How does an antibody hold a surface that mixes opposite charges with exposed rings? At this site on 2-iminobutanoate/2-iminopropanoate deaminase from Alphaproteobacteria, an aspartate lies close to a lysine, so a charge that attracts one risks repelling the other. Nearby prolines and tyrosines pose a different problem, that of matching a largely nonpolar shape.

The target sequence was: MTNIYRNPENSYSLRSVEVPTDSRMLFISGQTATDKDGNTPSDPDIQADIVYKKIIESLDQAGMTKEDLVKTNVYITDPKYTPSVYKAGQKYNPNSKQAGTLVYVKALASPEVFIEIEAIAAKK

The starting antibody Fv was: VH: QITLKESGPTLVKPTQTLTLTCTFSGFSVSTKGLSPSWIRQPPGKALEWLALIYYDDDKRNNPSLKSRLTVTKDTSKNQVVLTMTNMDPVDTATYYCARSVGYLGFDYWGQGTLVTVSS VL: DIQMTQSPSSLSTSVGDRVTITCRASQGIFNILAWYQQKPGKAPKLLIYEGSNLQSGVASRFSGSGSGTDFTFTISSLQPEDVATYFCQQYMDTVMTFGQGTKLEIK

Co-folded model of the target and the binder:
């Protein structure tokens, strides 16, 4: 039995995703656009793009794809960054079928970071 | 009670600059997450989004109108102001202000003001 | 820009009938679409946001469905007060765009 997806009327975010007991789980830490040198792009479109790329890379390392995502949590510091998240989401995961949360937070780890996304994936 | 009201001239000659003011009641233009917009509707035609200003004065303009648009905010008067240069008869429309909070669509609109551009 | 195409452009039907209006986006917009009602000489009124969520104070006969590029707006049983123009709007992109509208009349 593969994942059970519920509430198909909302293809962006589902009410729930149920994972079978015999699945392997991947927990992806919150990703930001900060590079190894501590630099973060000032353009929120570029930040969102980098964040999604890092999530895809984490999936690839585990032998998974975007189709294996079951939960994402999106943290942004201002509603005005919401279009950047959706634009990148349409590019990297246009047929997303996961449970999702998007919240506005007072701050992330540094003032240059506008967007952070953590995720959970599961595959049989 | 939340209300928005447009004010400004109803008749403008070609090449003149239009200035419209939207006055907000029942909430502050400084509300976090707020993005007031200007939207116009030519008679019998589709709505066209013009510009928005965020609560922190960040701005976005419709690129189809290039640099003709300036949007500003006056927090002390709880107002948003649209300036549109080089008016032309094709700019004849009803001009609305509207608000969105938290990226949920335009939940409140002003009554609109018809601006006619003619000689 | 993301272009929004509505169908039909006008519709004439009877009180009590089910009304269906469609809206197609030129690219994927997830469910980030709103539906508005506009009566002659009045400002638009938000009916539905996020594709299917009914705005507070809006009658339950109005509904929306769809995601991606294809969206549907439905009035389950047309009432006389529903005579208006209805249009969709995408707000996924900062450059927000509107459908050309569907004029609804009672025959």
């Amino acid at each position: 039995m593969t994942n059970i997806y519920r509430n198909p009327e909302n293809s962006y975010s589902l009410r729930s995703v149920e994972v079978p007991t015999d699945s392997r789980m991947l927990f992806i830490s919150g990703q930001t656009a900060t590079d190894k040198d501590g630099n973060t792009p000032s353009d929120p479109d570029i930040q969102a793009d980098i964040v999604y790329k890092k999530i895809i890379e984490s999936l690839d390392q585990a032998g998974m794809t975007k189709e294996d995502l079951v939960k994402t949590n999106v943290y942004i510091t201002d509603p005005k960054y919401t279009p950047s998240v959706y634009k990148a989401g349409q590019k990297y995961n246009p047929n997303s079928k996961q449970a999702g949360t998007l919240v506005y937070v007072k701050a992330l780890a540094s003032p240059e970071v506008f967007i952070e996304i953590e995720a959970i994936a599961a595959k049989k | 009670q939340i209300t928005l009201k447009e004010s400004g001239p109803t008749l403008v000659k070609p090449t003149q600059t239009l200035t419209l003011t939207c006055t907000f009641s029942g909430f502050s233009v400084s509300t976090k997450g707020l993005s007031p917009s200007w939207i116009r509707q030519p008679p019998g035609k589709a709505l066209e989004w013009l510009a928005l200003i965020y609560y922190d004065d960040d701005k976005r303009n419709n690129p189809s109108l290039k640099s003709r648009l300036t949007v500003t905010k006056d927090t002390s008067k709880n107002q948003v102001v649209l300036t549109m240069t080089n008016m032309d008869p094709v700019d004849t429309a009803t001009y609305y202000c509207a608000r969105s909070v938290g990226y949920l669509g335009f939940d409140y609109w002003g009554q609109g003001t018809l601006v006619t551009v003619s000689s | 820009d993301i272009q929004m195409t509505q169908s039909p452009s006008s519709l004439s039907t009877s009180v009590g009938d089910r009304v269906t209006i469609t809206c197609r986006a030129s690219q994927g917009i997830f469910n980030i679409l709103a539906w508005y009602q506009q009566k002659p000489g009045k400002a638009p009124k938000l009916l539905i946001y996020e594709g299917s969520n009914l705005q507070s104070g809006v009658a339950s006969r109005f509904s929306g469905s769809g995601s991606g590029t294809d969206f549907t707006f439905t009035i389950s049983s047309l009432q006389p007060e529903d005579v208006a123009t209805y249009f969709c709007q995408q707000y996924m992109d900062t450059v927000m765009t509107f459908g050309q509208g569907t004029k609804l009349e009672i025959k």

Residues are numbered sequentially along each chain, without an antibody numbering scheme. However plausible they look, all the structures and binding effects here were computed, and none was measured.

In the starting model, heavy-chain Y54, D56 and D58 gathered around target K80, while heavy-chain Y55 hydrogen-bonded to target D78. Heavy-chain Y103 and light-chain F30, I32 and M92 surrounded target Y86. This design was our first lead. A script chose the swaps, and each candidate was built from the current lead and compared with it.

## Heavy-chain K32Y

We began with heavy-chain K32Y in CDR-H1, which ranked higher than the starting design. The lysine had only grazed target T77, whereas the tyrosine rested against target P79. Aromatic rings pair well with proline, so this new packing probably explained the gain. The candidate became the current lead.

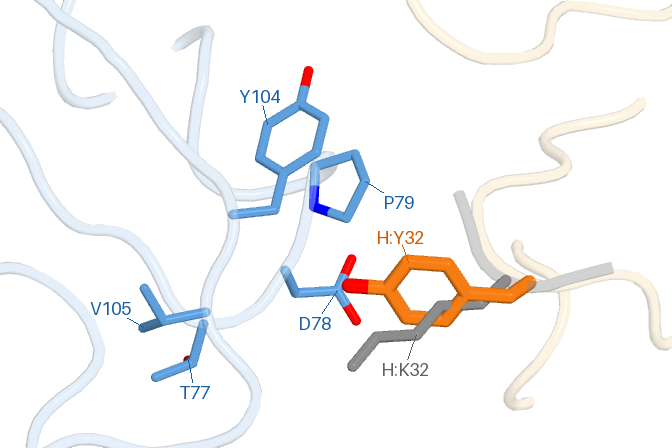
Heavy-chain K32Y, with the old side chain in gray, the new one in orange, and target residues including T77, D78 and P79 in blue. Only one of the repeated predictions is pictured each time, with dashes for its possible hydrogen bonds; a bond that most other predictions lack is treated as absent in the text.

## Heavy-chain Y55F

Heavy-chain Y55F, in CDR-H2, scored below the current lead and was dropped. The ring still lay against target D78, but without a hydroxyl it could no longer donate a hydrogen bond to it. Elsewhere, light-chain F30 lost its contact with target Y86. The simplest reading was that the hydroxyl mattered, though both losses may have contributed.

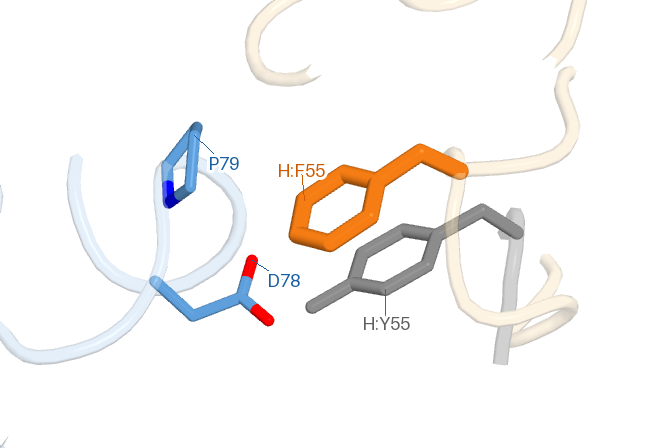
Heavy-chain Y55F beside target D78 and P79.

## Heavy-chain S35E

With heavy-chain S35E in CDR-H1, the ranking hardly moved. Neither serine nor glutamate made lasting contact with the target, so the added charge apparently found nothing there to pair with. The serine stayed.

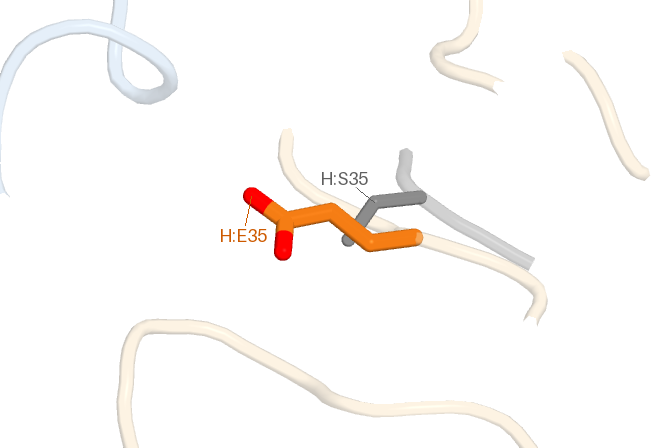
Heavy-chain S35E, with no target residue near enough to draw.

## Heavy-chain D56W

Next came heavy-chain D56W in CDR-H2, and it ranked far lower. The aspartate had formed a salt bridge with target K80, despite sitting near the like charge of target D78. Tryptophan removed the charge and added considerable bulk, either of which could have been costly. This candidate could not be placed reliably on the target, so its contacts remained unknown, and it was set aside.

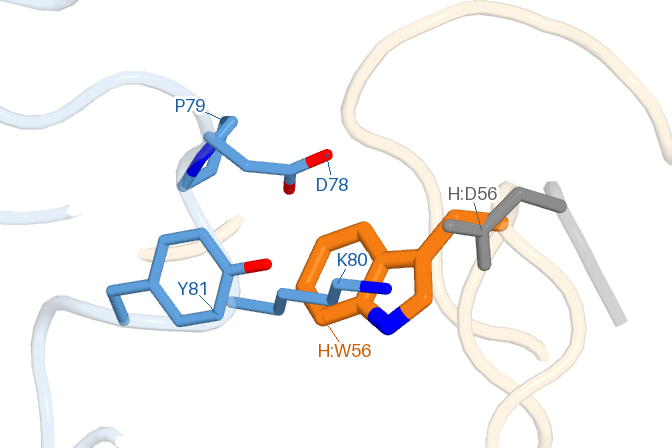
Heavy-chain D56W laid onto the current lead's pose, near target D78, P79, K80 and Y81.

## Heavy-chain Y54F

In the same loop, heavy-chain Y54F scored about level with the current lead. Both rings leaned on target K80, whose long hydrocarbon stem can suit an aromatic face. Here, unlike at heavy-chain position 55, the hydroxyl seemed dispensable. With no gain, the swap was not kept.

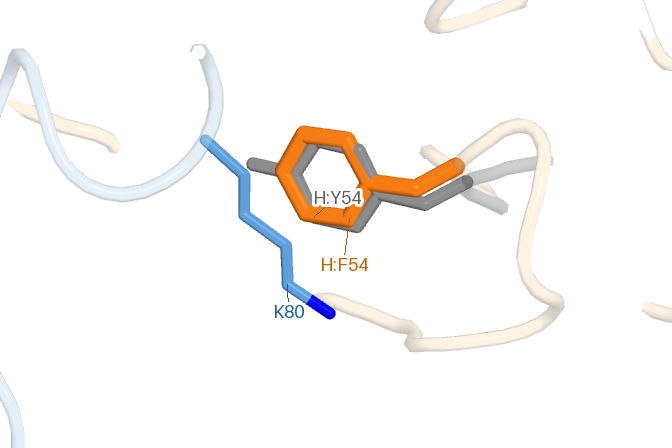
Heavy-chain Y54F next to target K80.

## Heavy-chain Y32F/L104N and light-chain F30Y/N31S

One candidate combined heavy-chain Y32F/L104N, in CDR-H1 and CDR-H3, with light-chain F30Y/N31S in CDR-L1. It scored far below the current lead and was discarded.

Beforehand, heavy-chain Y32 had covered target P79, and heavy-chain L104 had no stable target partner. Light-chain F30 had nestled among target S11, Y12, Y86, G89, Q90 and P94, while light-chain N31 brushed target N10 and S11. Afterward, there was no trustworthy model of the complex. An extra hydroxyl might have crowded light-chain position 30, but with simultaneous swaps, none could be singled out.

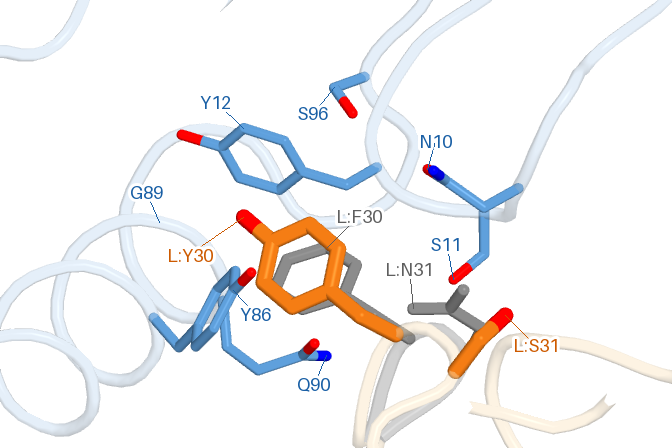
Light-chain F30Y/N31S overlaid on the current lead's pose, with target residues including N10, S11, Y12, Y86 and Q90.

## Heavy-chain D56E

Heavy-chain D56E lengthened the CDR-H2 acid by one carbon, and it was expected to hurt binding. Glutamate lost the salt bridge to target K80 and only skimmed target D78. Light-chain F30 also lost contact with target Y86, while light-chain N31 gained a hydrogen bond to the backbone of target N10. Taken with the tryptophan result, this suggested that the position needed a negative charge at a particular reach. Aspartate remained.

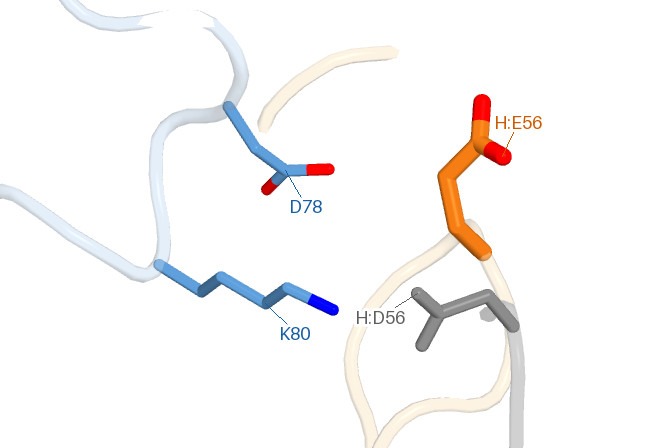
Heavy-chain D56E with target D78 and K80.

## Light-chain N31F

Over in CDR-L1, light-chain N31F ranked about the same as the current lead. Asparagine had made only glancing contact with target N10 and S11, while phenylalanine settled against target S11 and Y12. The added packing brought no clear benefit, perhaps because this loop surface was partly polar, and the swap was left behind.

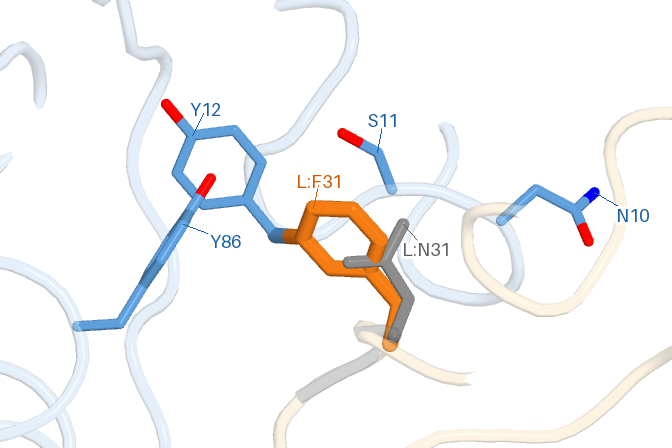
Light-chain N31F near target N10, S11, Y12 and Y86.

## Light-chain N31D

At the same position, light-chain N31D also left the ranking essentially unchanged. In place of asparagine's faint touch, aspartate lay against target S11 and formed hydrogen bonds involving both backbone and side-chain atoms. The backbone of light-chain F30 gained a hydrogen bond to target Q90 too. Polar groups must give up water to make such bonds, which may have cancelled the benefit. The current lead stood.

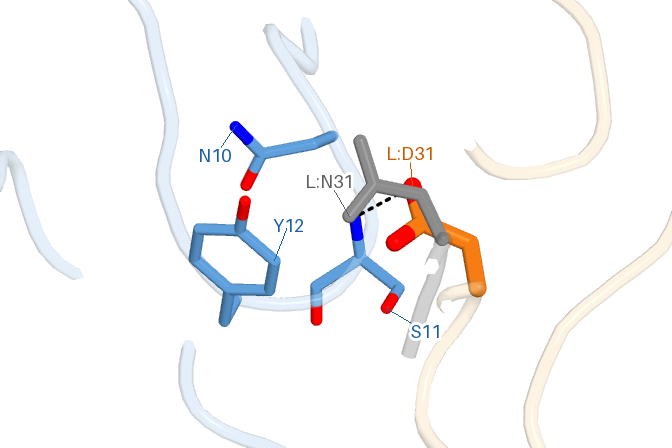
Light-chain N31D alongside target N10, S11 and Y12.

## Light-chain F30S

One residue earlier, light-chain F30S was expected to hurt badly. Phenylalanine had spanned target S11 and Y12 in one loop, Y86, G89 and Q90 on the helix, and P94 beyond it. The serine candidate yielded no dependable binding arrangement and was rejected. Most likely, a small polar side chain could not replace the ring's broad nonpolar surface.

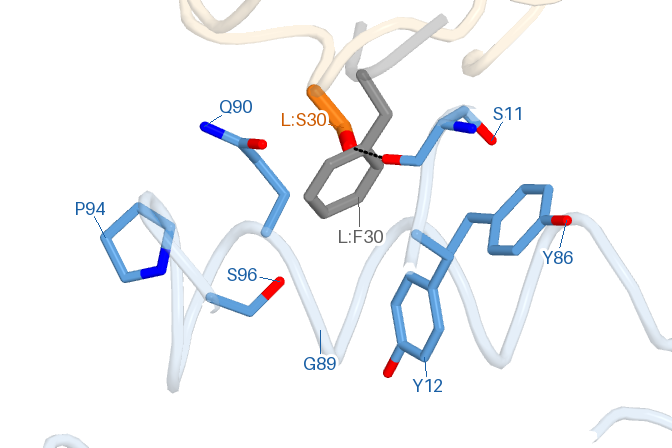
Light-chain F30S superimposed on the current lead's pose, among target residues including Y12, Y86, G89, Q90 and P94.

## Heavy-chain L104S

Heavy-chain L104S, in CDR-H3, scored above the current lead. Neither leucine nor serine touched the target consistently, so the contacts did not explain the gain. A smaller, more polar residue might have suited the loop's shape or exposure, but that was conjecture. The current lead now carried heavy-chain K32Y/L104S.

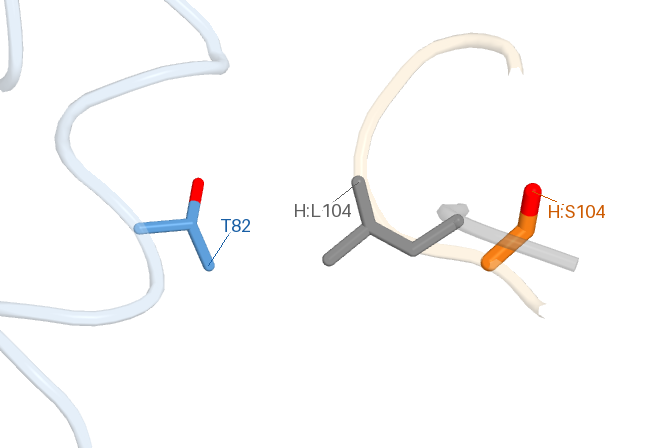
Heavy-chain L104S with target T82.

## Heavy-chain D56W with K32Y/L104S

On this background, heavy-chain D56W ranked far lower, as it had before. The swap removed the acid that paired with target K80, and once more the complex could not be modelled with confidence. The change in CDR-H3 had apparently done nothing to make tryptophan acceptable in CDR-H2, and aspartate was retained.

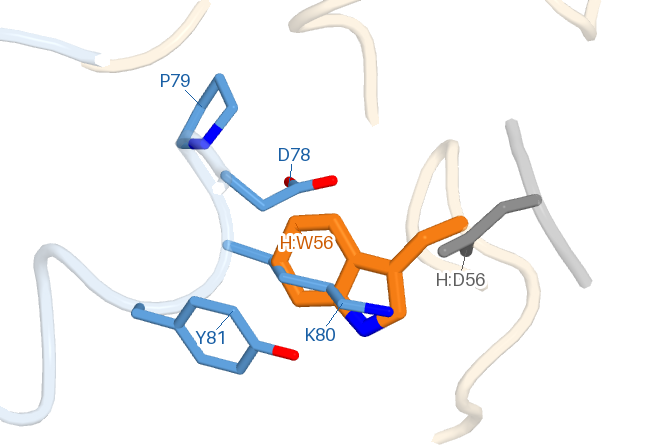
Heavy-chain D56W placed on the current lead's pose, beside target D78, P79, K80 and Y81.

## Light-chain N31S

Light-chain N31S was expected neither to help nor to hurt, and it was not adopted. In the current lead, this CDR-L1 asparagine rested on target S11, and serine did likewise. The position had now tolerated aromatic, acidic and small polar replacements, making this swap an unlikely sole cause of the earlier combination's fall.

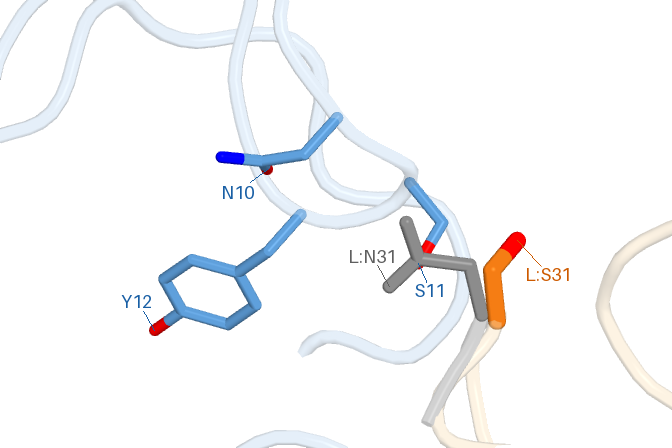
Light-chain N31S near target N10, S11 and Y12.

## Heavy-chain Y103F

Back in CDR-H3, heavy-chain Y103F scored on a par with the current lead. Phenylalanine covered target T82, P83 and Y86 just as tyrosine had, suggesting that the ring supplied the packing against this helix with little help from the hydroxyl. The current lead was unchanged.

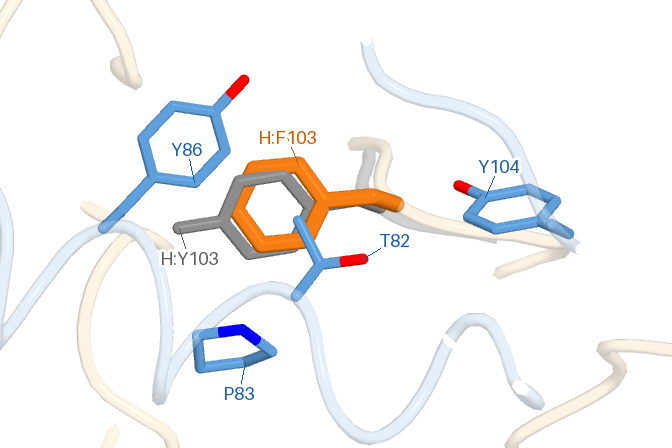
Heavy-chain Y103F with target T82, P83, Y86 and Y104.

## Light-chain G51A

Adding a methyl group in CDR-L2 through light-chain G51A made no real difference to the ranking. Neither residue engaged the target steadily, and the loop seemed able to accommodate the extra size. Glycine was kept.

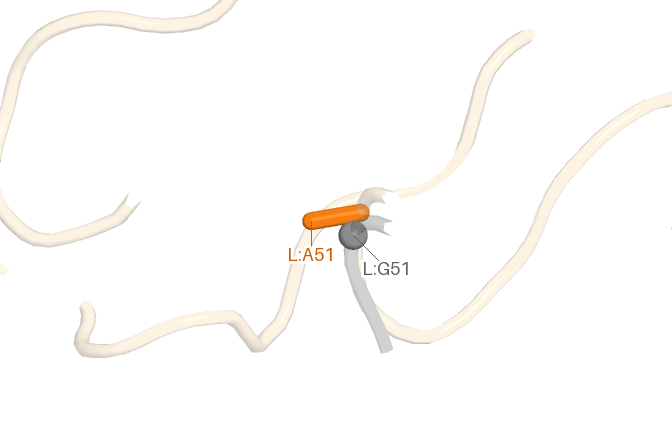
Light-chain G51A, with no target residue within drawing range.

## Light-chain L33V

The candidate bearing light-chain L33V, in CDR-L1, ranked alongside the current lead and did not replace it. Both leucine and the smaller valine lacked persistent target contacts, consistent with a mild nonpolar swap outside the contact surface.

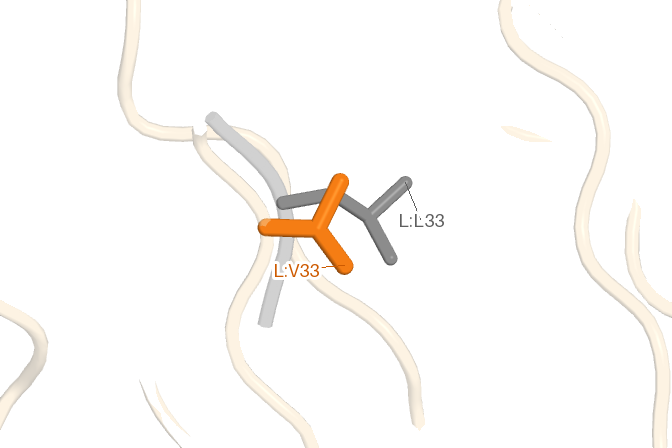
Light-chain L33V, with no target residue close enough to show.

## Heavy-chain P36V/Y103F and light-chain L33V/V95H

Heavy-chain P36V/Y103F, in CDR-H1 and CDR-H3, came together with light-chain L33V/V95H, in CDR-L1 and CDR-L3. This candidate ranked higher and became the current lead.

Of these positions, only heavy-chain 103 had steady target contacts before or after, and it stayed on target T82, P83 and Y86. Elsewhere, light-chain M92 gained packing against target K87, perhaps through a shift in the loops. Heavy-chain Y103F and light-chain L33V had each been neutral alone, but the other swaps were never isolated. The gain could have come from either of those or from the combination.

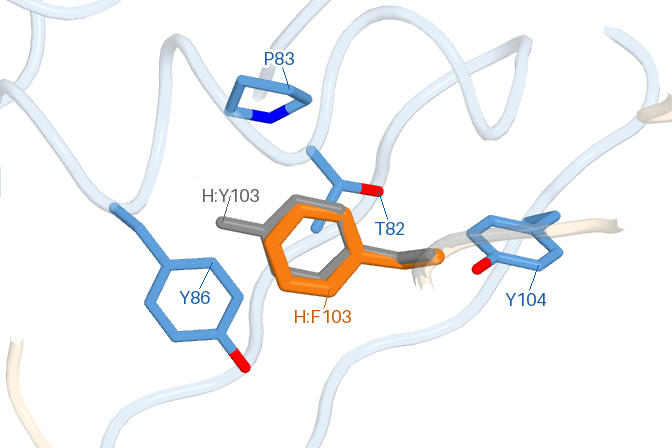
Heavy-chain Y103F in the combined candidate, beside target T82, P83, Y86 and Y104.

## What the predictions favored

That candidate was the best overall, carrying heavy-chain K32Y/P36V/Y103F/L104S and light-chain L33V/V95H. It ranked far above the starting design, and its interface was confidently predicted.

Its sequence was: VH: QITLKESGPTLVKPTQTLTLTCTFSGFSVSTYGLSVSWIRQPPGKALEWLALIYYDDDKRNNPSLKSRLTVTKDTSKNQVVLTMTNMDPVDTATYYCARSVGFSGFDYWGQGTLVTVSS VL: DIQMTQSPSSLSTSVGDRVTITCRASQGIFNIVAWYQQKPGKAPKLLIYEGSNLQSGVASRFSGSGSGTDFTFTISSLQPEDVATYFCQQYMDTHMTFGQGTKLEIK

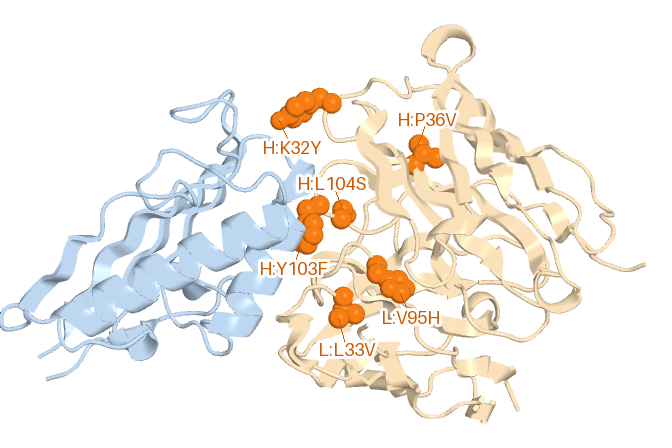
The whole final complex, with the target in pale blue, the binder in pale orange, and side chains that differ from the start as orange spheres.

So what did this target want? Around its charged pair, the predictions favored precisely placed polar groups: a tyrosine hydroxyl at heavy-chain 55 for target D78, and a short aspartate at heavy-chain 56 for target K80. Heavy-chain D58 also formed a salt bridge with that lysine, as light-chain D93 did with target K87 in the final model, though neither acid was varied.

For packing, they favored rings: phenylalanine at light-chain 30 between the target's helix and loops, and tyrosine at heavy-chain 32 against target P79. Either ring served at heavy-chain 54 and 103. Light-chain I32 and M92, both untested, added nonpolar contact around target Y86. Serine was preferred to leucine at heavy-chain 104 without a steady target partner, whereas extra contacts at light-chain 31 earned no clear advantage.

The changes to avoid, on these predictions, were removing the hydroxyl from heavy-chain Y55, replacing heavy-chain D56 with something longer or bulkier, and trading light-chain F30 for a small polar residue.